# Designing a nanobody against a Streptomyces acyl carrier protein

A glutamate on a helix, flanked by a tyrosine and a leucine, marks the binding site on this Streptomyces acyl carrier protein. Every structure and binding outcome here is a computer prediction, with nothing measured.

Target sequence: MQDLDDFVFLVSSEIGIPVTRDNVGASFDELPRWDSMLMLALLVMLERETQRRIAVPDALESTSLLDLYELAVAP

Starting nanobody: QVQLVESGGGLVRPGGSLRLSCAASGSTSSIFSMGWYRQAPGKQRELVARILPDDEIYYADSVKGRFTISRDNAKNAVYLQMNSLKPEDTAVYYCNALSRYDGAEHYWGQGTQVTVSS

Here is the predicted structure of the unmutated complex.
């Protein structure tokens, strides 16, 4: 995973959320087909793609997919 | 400990422009992302624009082509140039920084009011 476009593609293809670069920053409350039960699958995918673990408390404080992307690519 | 101070809000007519500024102070070396949110009365706070940790930029669809986010790393500052303002842009605008300390933490400014009205 090298950039935001890769993230959007992976979320759409592996998690099944129809996310684009235009709506990746939308609140989960406004994101079509988002289900909070998908969070674990998303964290597993991100750990695989980045070789970095996202702490669950940080993930649970996130309000959008973009927040999770930022945690995954933070230095 | 990061402190954020916004400035540049005000009253402007439709079609006008404003430039918001946000200065960060304190433990600024731990900041890895900065951006702008806004909240209109009775609505949820929404992301407007953000400079991501990998220097990619996100804009909400409602502001694309009208707003431009930029950064001055020497001043630890982020700016929002708002052009072609509309009444629906009326909101309190908040600066936000994401900082890695022990776990990721969001820091918020006090907000600056932007009012777009005839």
């Amino acid at each position: 995973m090298q950039d935001l476009d890769d993230f959007v593609f992976l979320v759409s293809s592996e998690i099944g959320i129809p996310v684009t670069r235009d709506n990746v920053g939308a609140s989960f409350d406004e994101l079509p087909r988002w289900d909070s039960m998908l969070m674990l699958a998303l964290l597993v995918m991100l750990e695989r793609e980045t070789q970095r673990r996202i702490a669950v408390p940080d993930a649970l404080e996130s309000t959008s997919l973009l927040d999770l992307y930022e945690l995954a690519v933070a230095p | 400990q990061v402190q954020l101070v916004e400035s540049g809000g005000g009253l402007v007519r439709p079609g006008g422009s404003l430039r918001l500024s946000c200065a960060a102070s304190g433990s600024t070396s731990s900041i890895f992302s900065m951006g702008w949110y806004r909240q209109a009365p009775g609505k949820q706070r929404e992301l407007v624009a953000r400079i991501l940790p990998d220097d990619e930029i996100y804009y909400a669809d409602s502001v694309k082509g009208r707003f431009t986010i930029s950064r001055d790393n020497a001043k630890n500052a982020v700016y929002l140039q708002m052009n072609s303002l509309k009444p629906e842009d009326t909101a309190v605008y908040y600066c936000n920084a994401l900082s890695r300390y022990d776990g990721a933490e969001h820091y918020w400014g006090q907000g600056t009011q932007v009012t777009v009205s005839s």

Numbering runs sequentially along each chain, without an antibody scheme. The starting nanobody meets that glutamate, target Glu70, with Ser33, Arg50, Leu52, Pro53 and Leu98. Each mutant is made from, and compared with, the best design so far, called the parent sequence.

## L98R+H106W

Q: What do L98R+H106W do in CDR3?

A: They give a better predicted binder, which becomes the parent sequence. Leu98 only lay against target Glu70, whereas Arg98 forms a salt bridge with it, hydrogen-bonds to the target's Asp67 backbone and touches its Leu71. Trp106 rests on target Asp67, which histidine hardly reached. Charge pairing and a broader ring may both help.

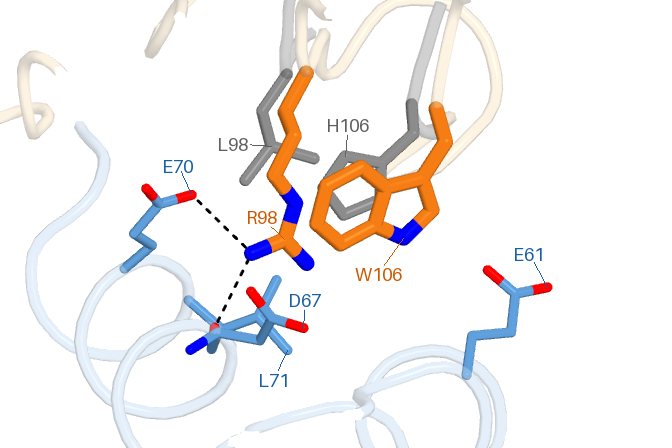
L98R+H106W near target Asp67, Glu70 and Leu71, with old side chains gray, new ones orange and target residues blue. Here and below, any dashes link polar atoms that lie close in one sampled model; the text goes by what most predictions agree on, which may be fewer bonds.

## P53G+Y58N

Q: How does CDR2 respond to P53G+Y58N?

A: This mutant is a far poorer predicted binder. Glycine gives up proline's fit against target Glu70, Val73 and Ala74. Tyr58 covered target Val24, Gly25 and Leu66 and hydrogen-bonded to the backbone of Asp22 and Gly25. Asparagine retains only Leu66, adding a bond to the target's Arg21 backbone. Lost packing is a likely cost.

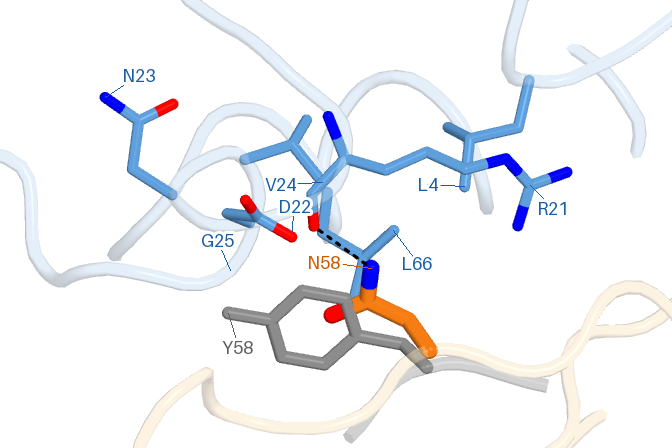
Y58N beside target Arg21, Asp22, Val24, Gly25 and Leu66.

## R50H+P53Y

Q: What follows from R50H+P53Y, also in CDR2?

A: A far poorer predicted binder results. The shorter, mostly neutral His50 loses arginine's salt bridge to target Glu70. Tyr53 covers proline's former partners, but binder Leu52 and Asp54 lose contact with target Tyr69, suggesting that the loop shifts.

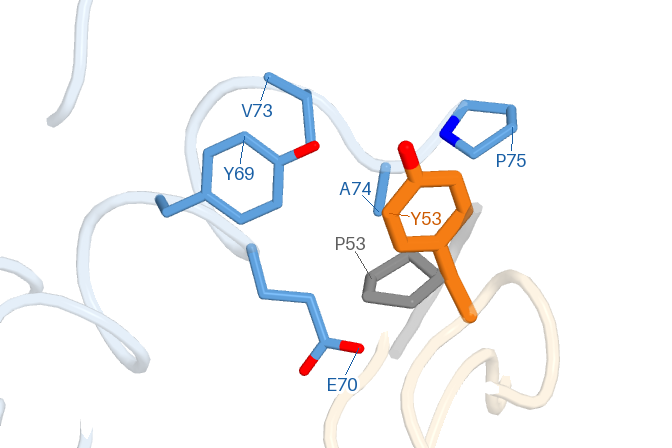
P53Y with target Tyr69, Glu70, Val73, Ala74 and Pro75.

## F32V+L52I

Q: How do F32V+L52I, in CDR1 and CDR2, fare?

A: The mutant is a far poorer predicted binder, and its position on the target is uncertain. In the parent sequence, Phe32 touches target Ala74, while Leu52 nestles against target Leu66, Tyr69 and Glu70. Both replacements branch close to the backbone and may fit less well.

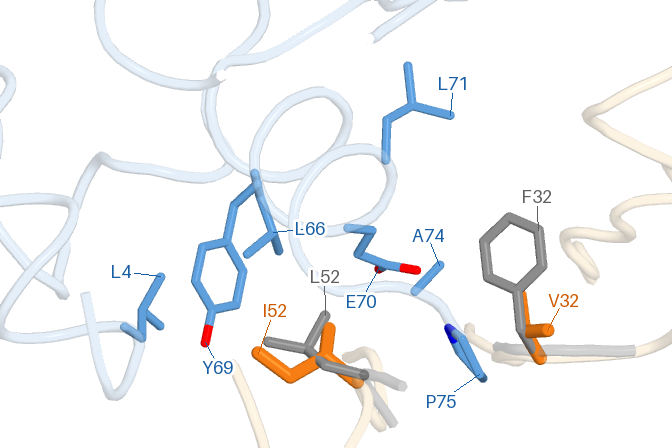
F32V+L52I near target Leu66, Tyr69, Glu70 and Ala74.

## D54A+Y58K

Q: What happens with D54A+Y58K in CDR2?

A: They make a far poorer predicted binder. Alanine loses Asp54's hydrogen bond and packing with target Tyr69. Lys58 still reaches target Leu66 but lacks tyrosine's contacts with the target's Asp22–Gly25 loop. Binder Glu56 also loses its salt bridge to target Arg21, so several losses could contribute.

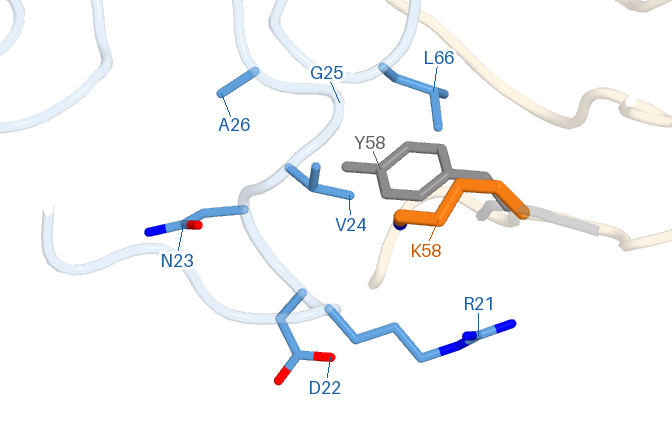
Y58K beside target Asp22, Val24, Gly25 and Leu66.

## S33E+P53S

Q: What comes of S33E+P53S in CDR1 and CDR2?

A: Here the result is a far poorer predicted binder. Ser33 hydrogen-bonded to target Glu70, whereas Glu33 sets a negative charge beside it. Ser53 bonds to that glutamate but loses target Val73, and binder Arg50's salt bridge disappears. Repulsion plausibly disrupts this cluster.

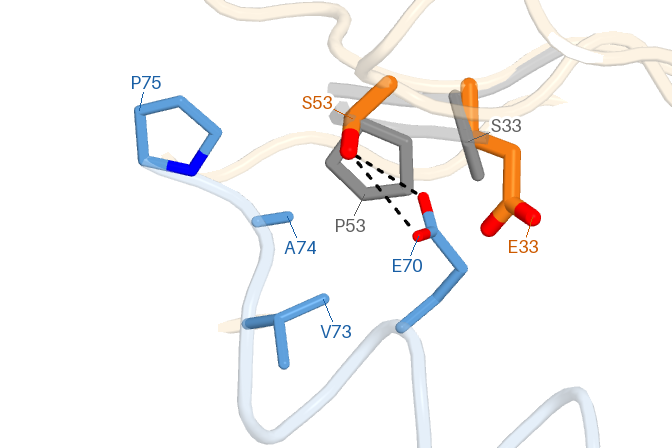
P53S+S33E with target Glu70, Val73 and Ala74.

## F32Y+L52W

Q: What is the effect of F32Y+L52W in CDR1 and CDR2?

A: The pair yields a far poorer predicted binder, with no reliable placement. Tyrosine adds a hydroxyl to the ring that touched target Ala74, and tryptophan may be too bulky for leucine's place against target Leu66, Tyr69 and Glu70.

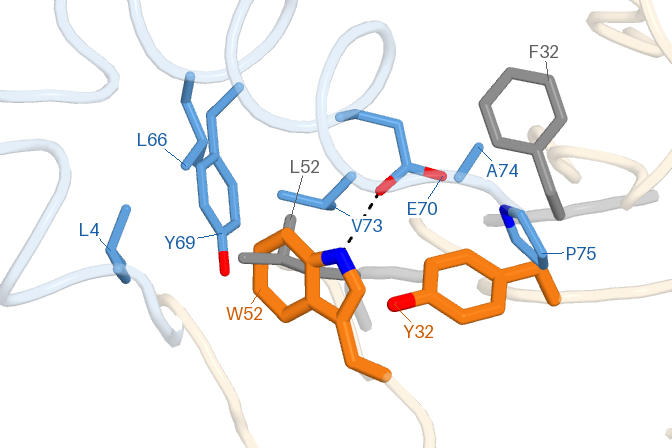
F32Y+L52W near target Leu66, Tyr69, Glu70 and Ala74.

## L52W+Y58L

Q: How does L52W+Y58L compare, within CDR2?

A: It is a far poorer predicted binder, again without a dependable pose. Both original side chains touched target Leu66, and Leu58 lacks tyrosine's hydrogen-bonding hydroxyl. Trp52 recurs, which casts suspicion on it without isolating its effect.

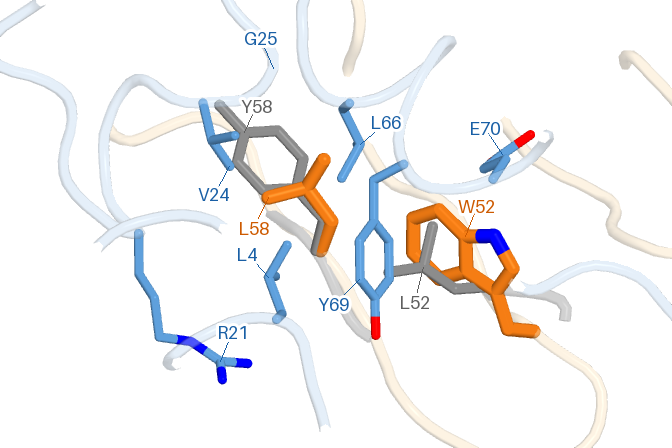
Y58L+L52W, laid onto the parent sequence's pose, near target Val24, Gly25, Leu66 and Tyr69.

## Y101L+A104V

Q: What do Y101L+A104V bring to CDR3?

A: This mutant is a better predicted binder and takes over as the parent sequence. Val104 keeps alanine's contact with target Asp58 and extends to Leu71, a plausible hydrophobic gain. Neither side chain at binder position 101 touches the target consistently, though an indirect effect is possible.

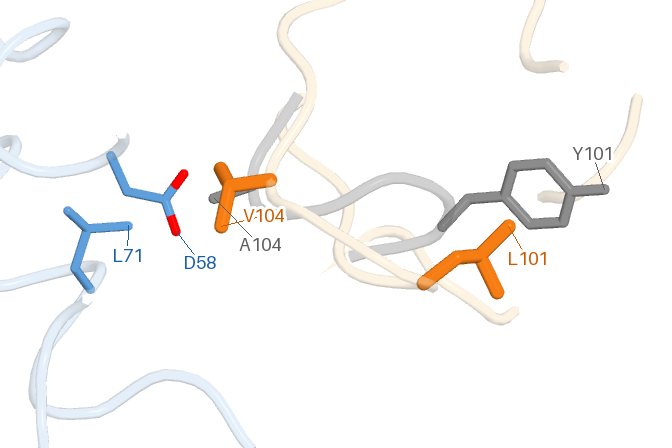
A104V+Y101L with target Asp58 and Leu71.

## R50S+P53V

Q: Where do R50S+P53V in CDR2 leave the design?

A: They leave it a far poorer predicted binder. Ser50 offers target Glu70 a hydrogen bond in place of a salt bridge. Val53 touches target Pro75 instead of proline's partners, and binder Asp54 releases target Tyr69. Lost charge and altered loop shape may both matter.

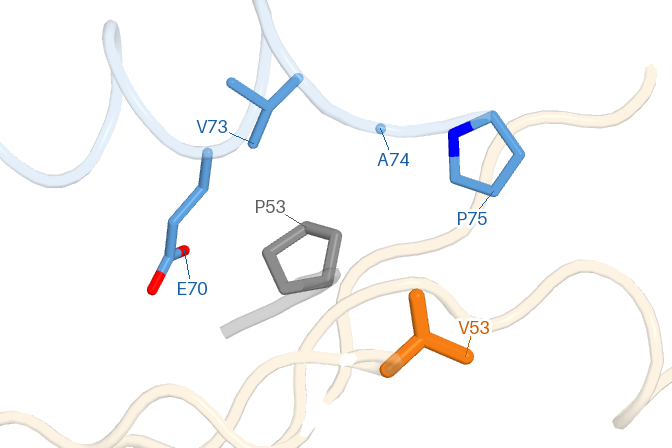
P53V beside target Glu70, Val73, Ala74 and Pro75.

## F32D+I57D

Q: What results from F32D+I57D in CDR1 and CDR2?

A: The outcome is a far poorer predicted binder that cannot be placed with confidence. Phe32 lay on target Ala74, and Ile57's backbone bonded to target Arg21. Swapping hydrophobic side chains for negative ones probably suits this acidic target badly.

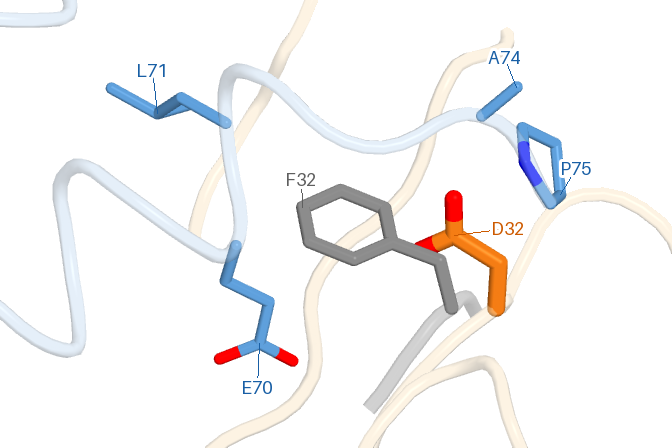
F32D near target Glu70, Ala74 and Pro75.

## I57T+V104P

Q: How do I57T+V104P, in CDR2 and CDR3, perform?

A: Together they give a poorer predicted binder. Thr57 only grazes target Arg21, losing the backbone hydrogen bond. Pro104 retains valine's contacts with target Asp58 and Leu71, so any cost there might come from constraining the loop.

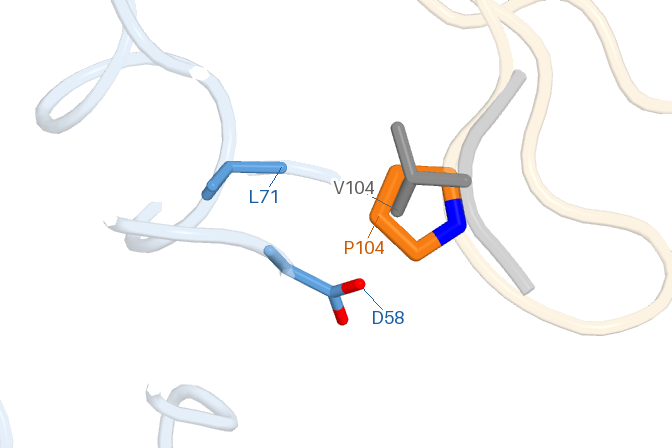
V104P with target Asp58 and Leu71.

## Y58R+V104I

Q: What about Y58R+V104I in the same loops?

A: This is a far poorer predicted binder. Arg58 touches target Leu4, Arg21 and Leu66 and bonds to the Arg21 backbone, but it brings like charges together and abandons target Val24 and Gly25. Ile104 keeps valine's partners, making binder position 58 the likelier cause.

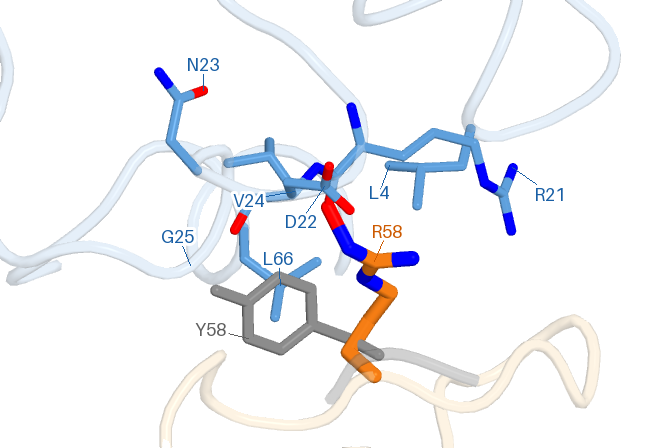
Y58R beside target Leu4, Arg21, Val24, Gly25 and Leu66.

## E56D+R100K

Q: What do E56D+R100K change in CDR2 and CDR3?

A: They produce a better predicted binder, carried forward as the parent sequence. The shorter Asp56 keeps the salt bridge to target Arg21 and leaves both Leu4 and the like-charged Asp3 behind. Lys100 stays near target Arg52 but loses arginine's bonds to the target's Leu71 and Pro75 backbone. Binder Phe32 gains target Glu70 and Pro75. Less repulsion and fuller packing may outweigh the losses.

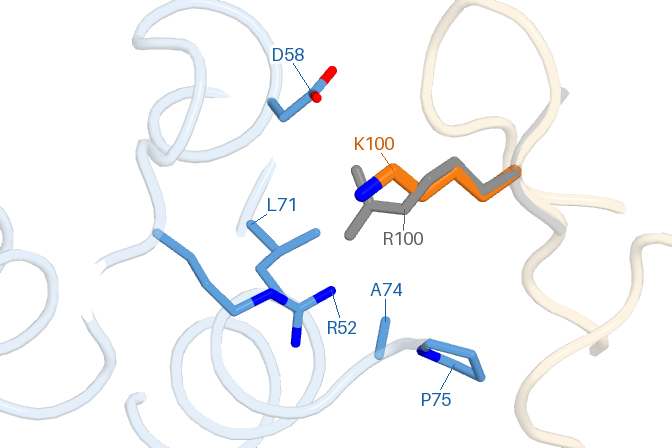
R100K with target Arg52, Leu71 and Pro75.

## P53T+R98I

Q: How does the design take P53T+R98I in CDR2 and CDR3?

A: The mutant is a far poorer predicted binder. Thr53 hydrogen-bonds to target Glu70 but leaves Val73 and Ala74. Ile98 scarcely reaches that glutamate, and the salt bridges from both binder positions 98 and 50 vanish, probably a major cost.

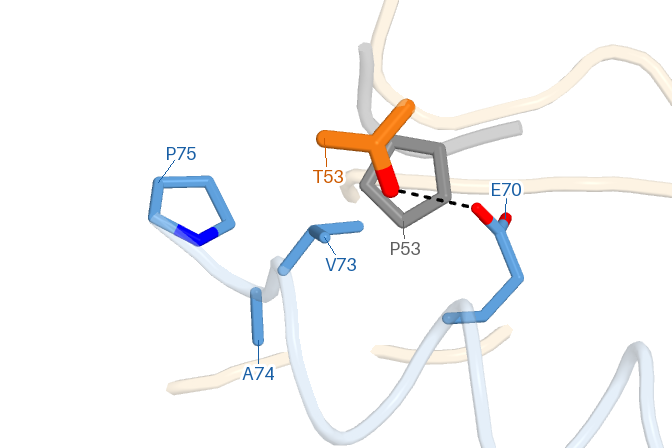
P53T beside target Glu70, Val73, Ala74 and Pro75.

## F32M+V104L

Q: What do F32M+V104L do in CDR1 and CDR3?

A: A far poorer predicted binder emerges. Met32 holds target Glu70 and Ala74 but loses Pro75, while Leu104 keeps valine's partners. Binder Gln44 loses its hydrogen bond to target Asp29, and binder Arg50 its packing on target Glu70. These modest changes do not clearly explain so large a drop.

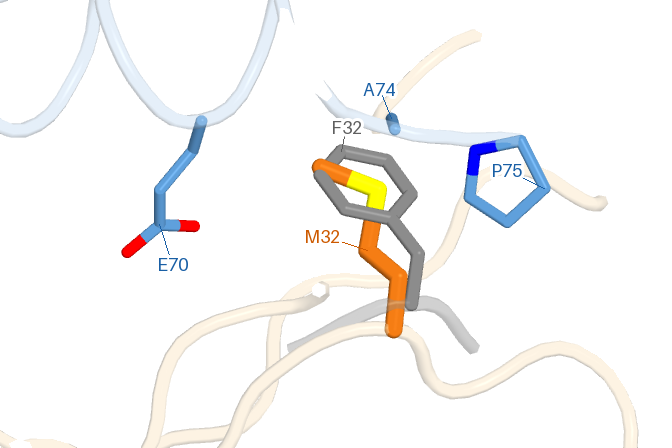
F32M with target Glu70, Ala74 and Pro75.

## The final design

The best design carries E56D+L98R+R100K+Y101L+A104V+H106W. It is a far better predicted binder than the start, with a confidently modelled interface.

Final nanobody: QVQLVESGGGLVRPGGSLRLSCAASGSTSSIFSMGWYRQAPGKQRELVARILPDDDIYYADSVKGRFTISRDNAKNAVYLQMNSLKPEDTAVYYCNARSKLDGVEWYWGQGTQVTVSS

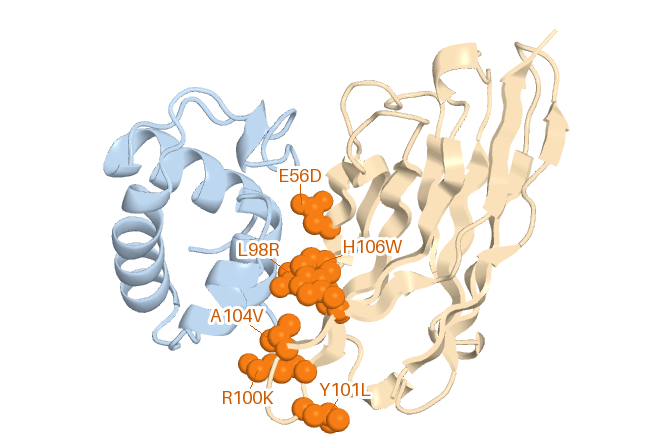
The final complex, target pale blue and binder pale orange, with side chains that differ from the start as orange spheres.

## What the target wants

Substitutions came in pairs, so single-position preferences are inferences. The predictions favor surrounding target Glu70 with positive charge from binder Arg50 and Arg98 and a hydrogen bond from Ser33.

They also favor closely fitting binder side chains nearby: Phe32 on target Ala74 and Pro75, Leu52 on target Leu66 and Tyr69, Pro53 on target Val73, and Tyr58 across the target's Asp22–Gly25 loop. At the edges, binder Asp54 bonds to target Tyr69, a short acid at binder position 56 pairs with target Arg21, and binder Val104 and Trp106 cover target Leu71 and Asp67.

The predictions disfavor acids near target Glu70, positive charge at binder position 58, removal of the central salt bridges, and the replacements tried for binder Phe32, Leu52, Pro53 and Tyr58, even those with similar chemistry.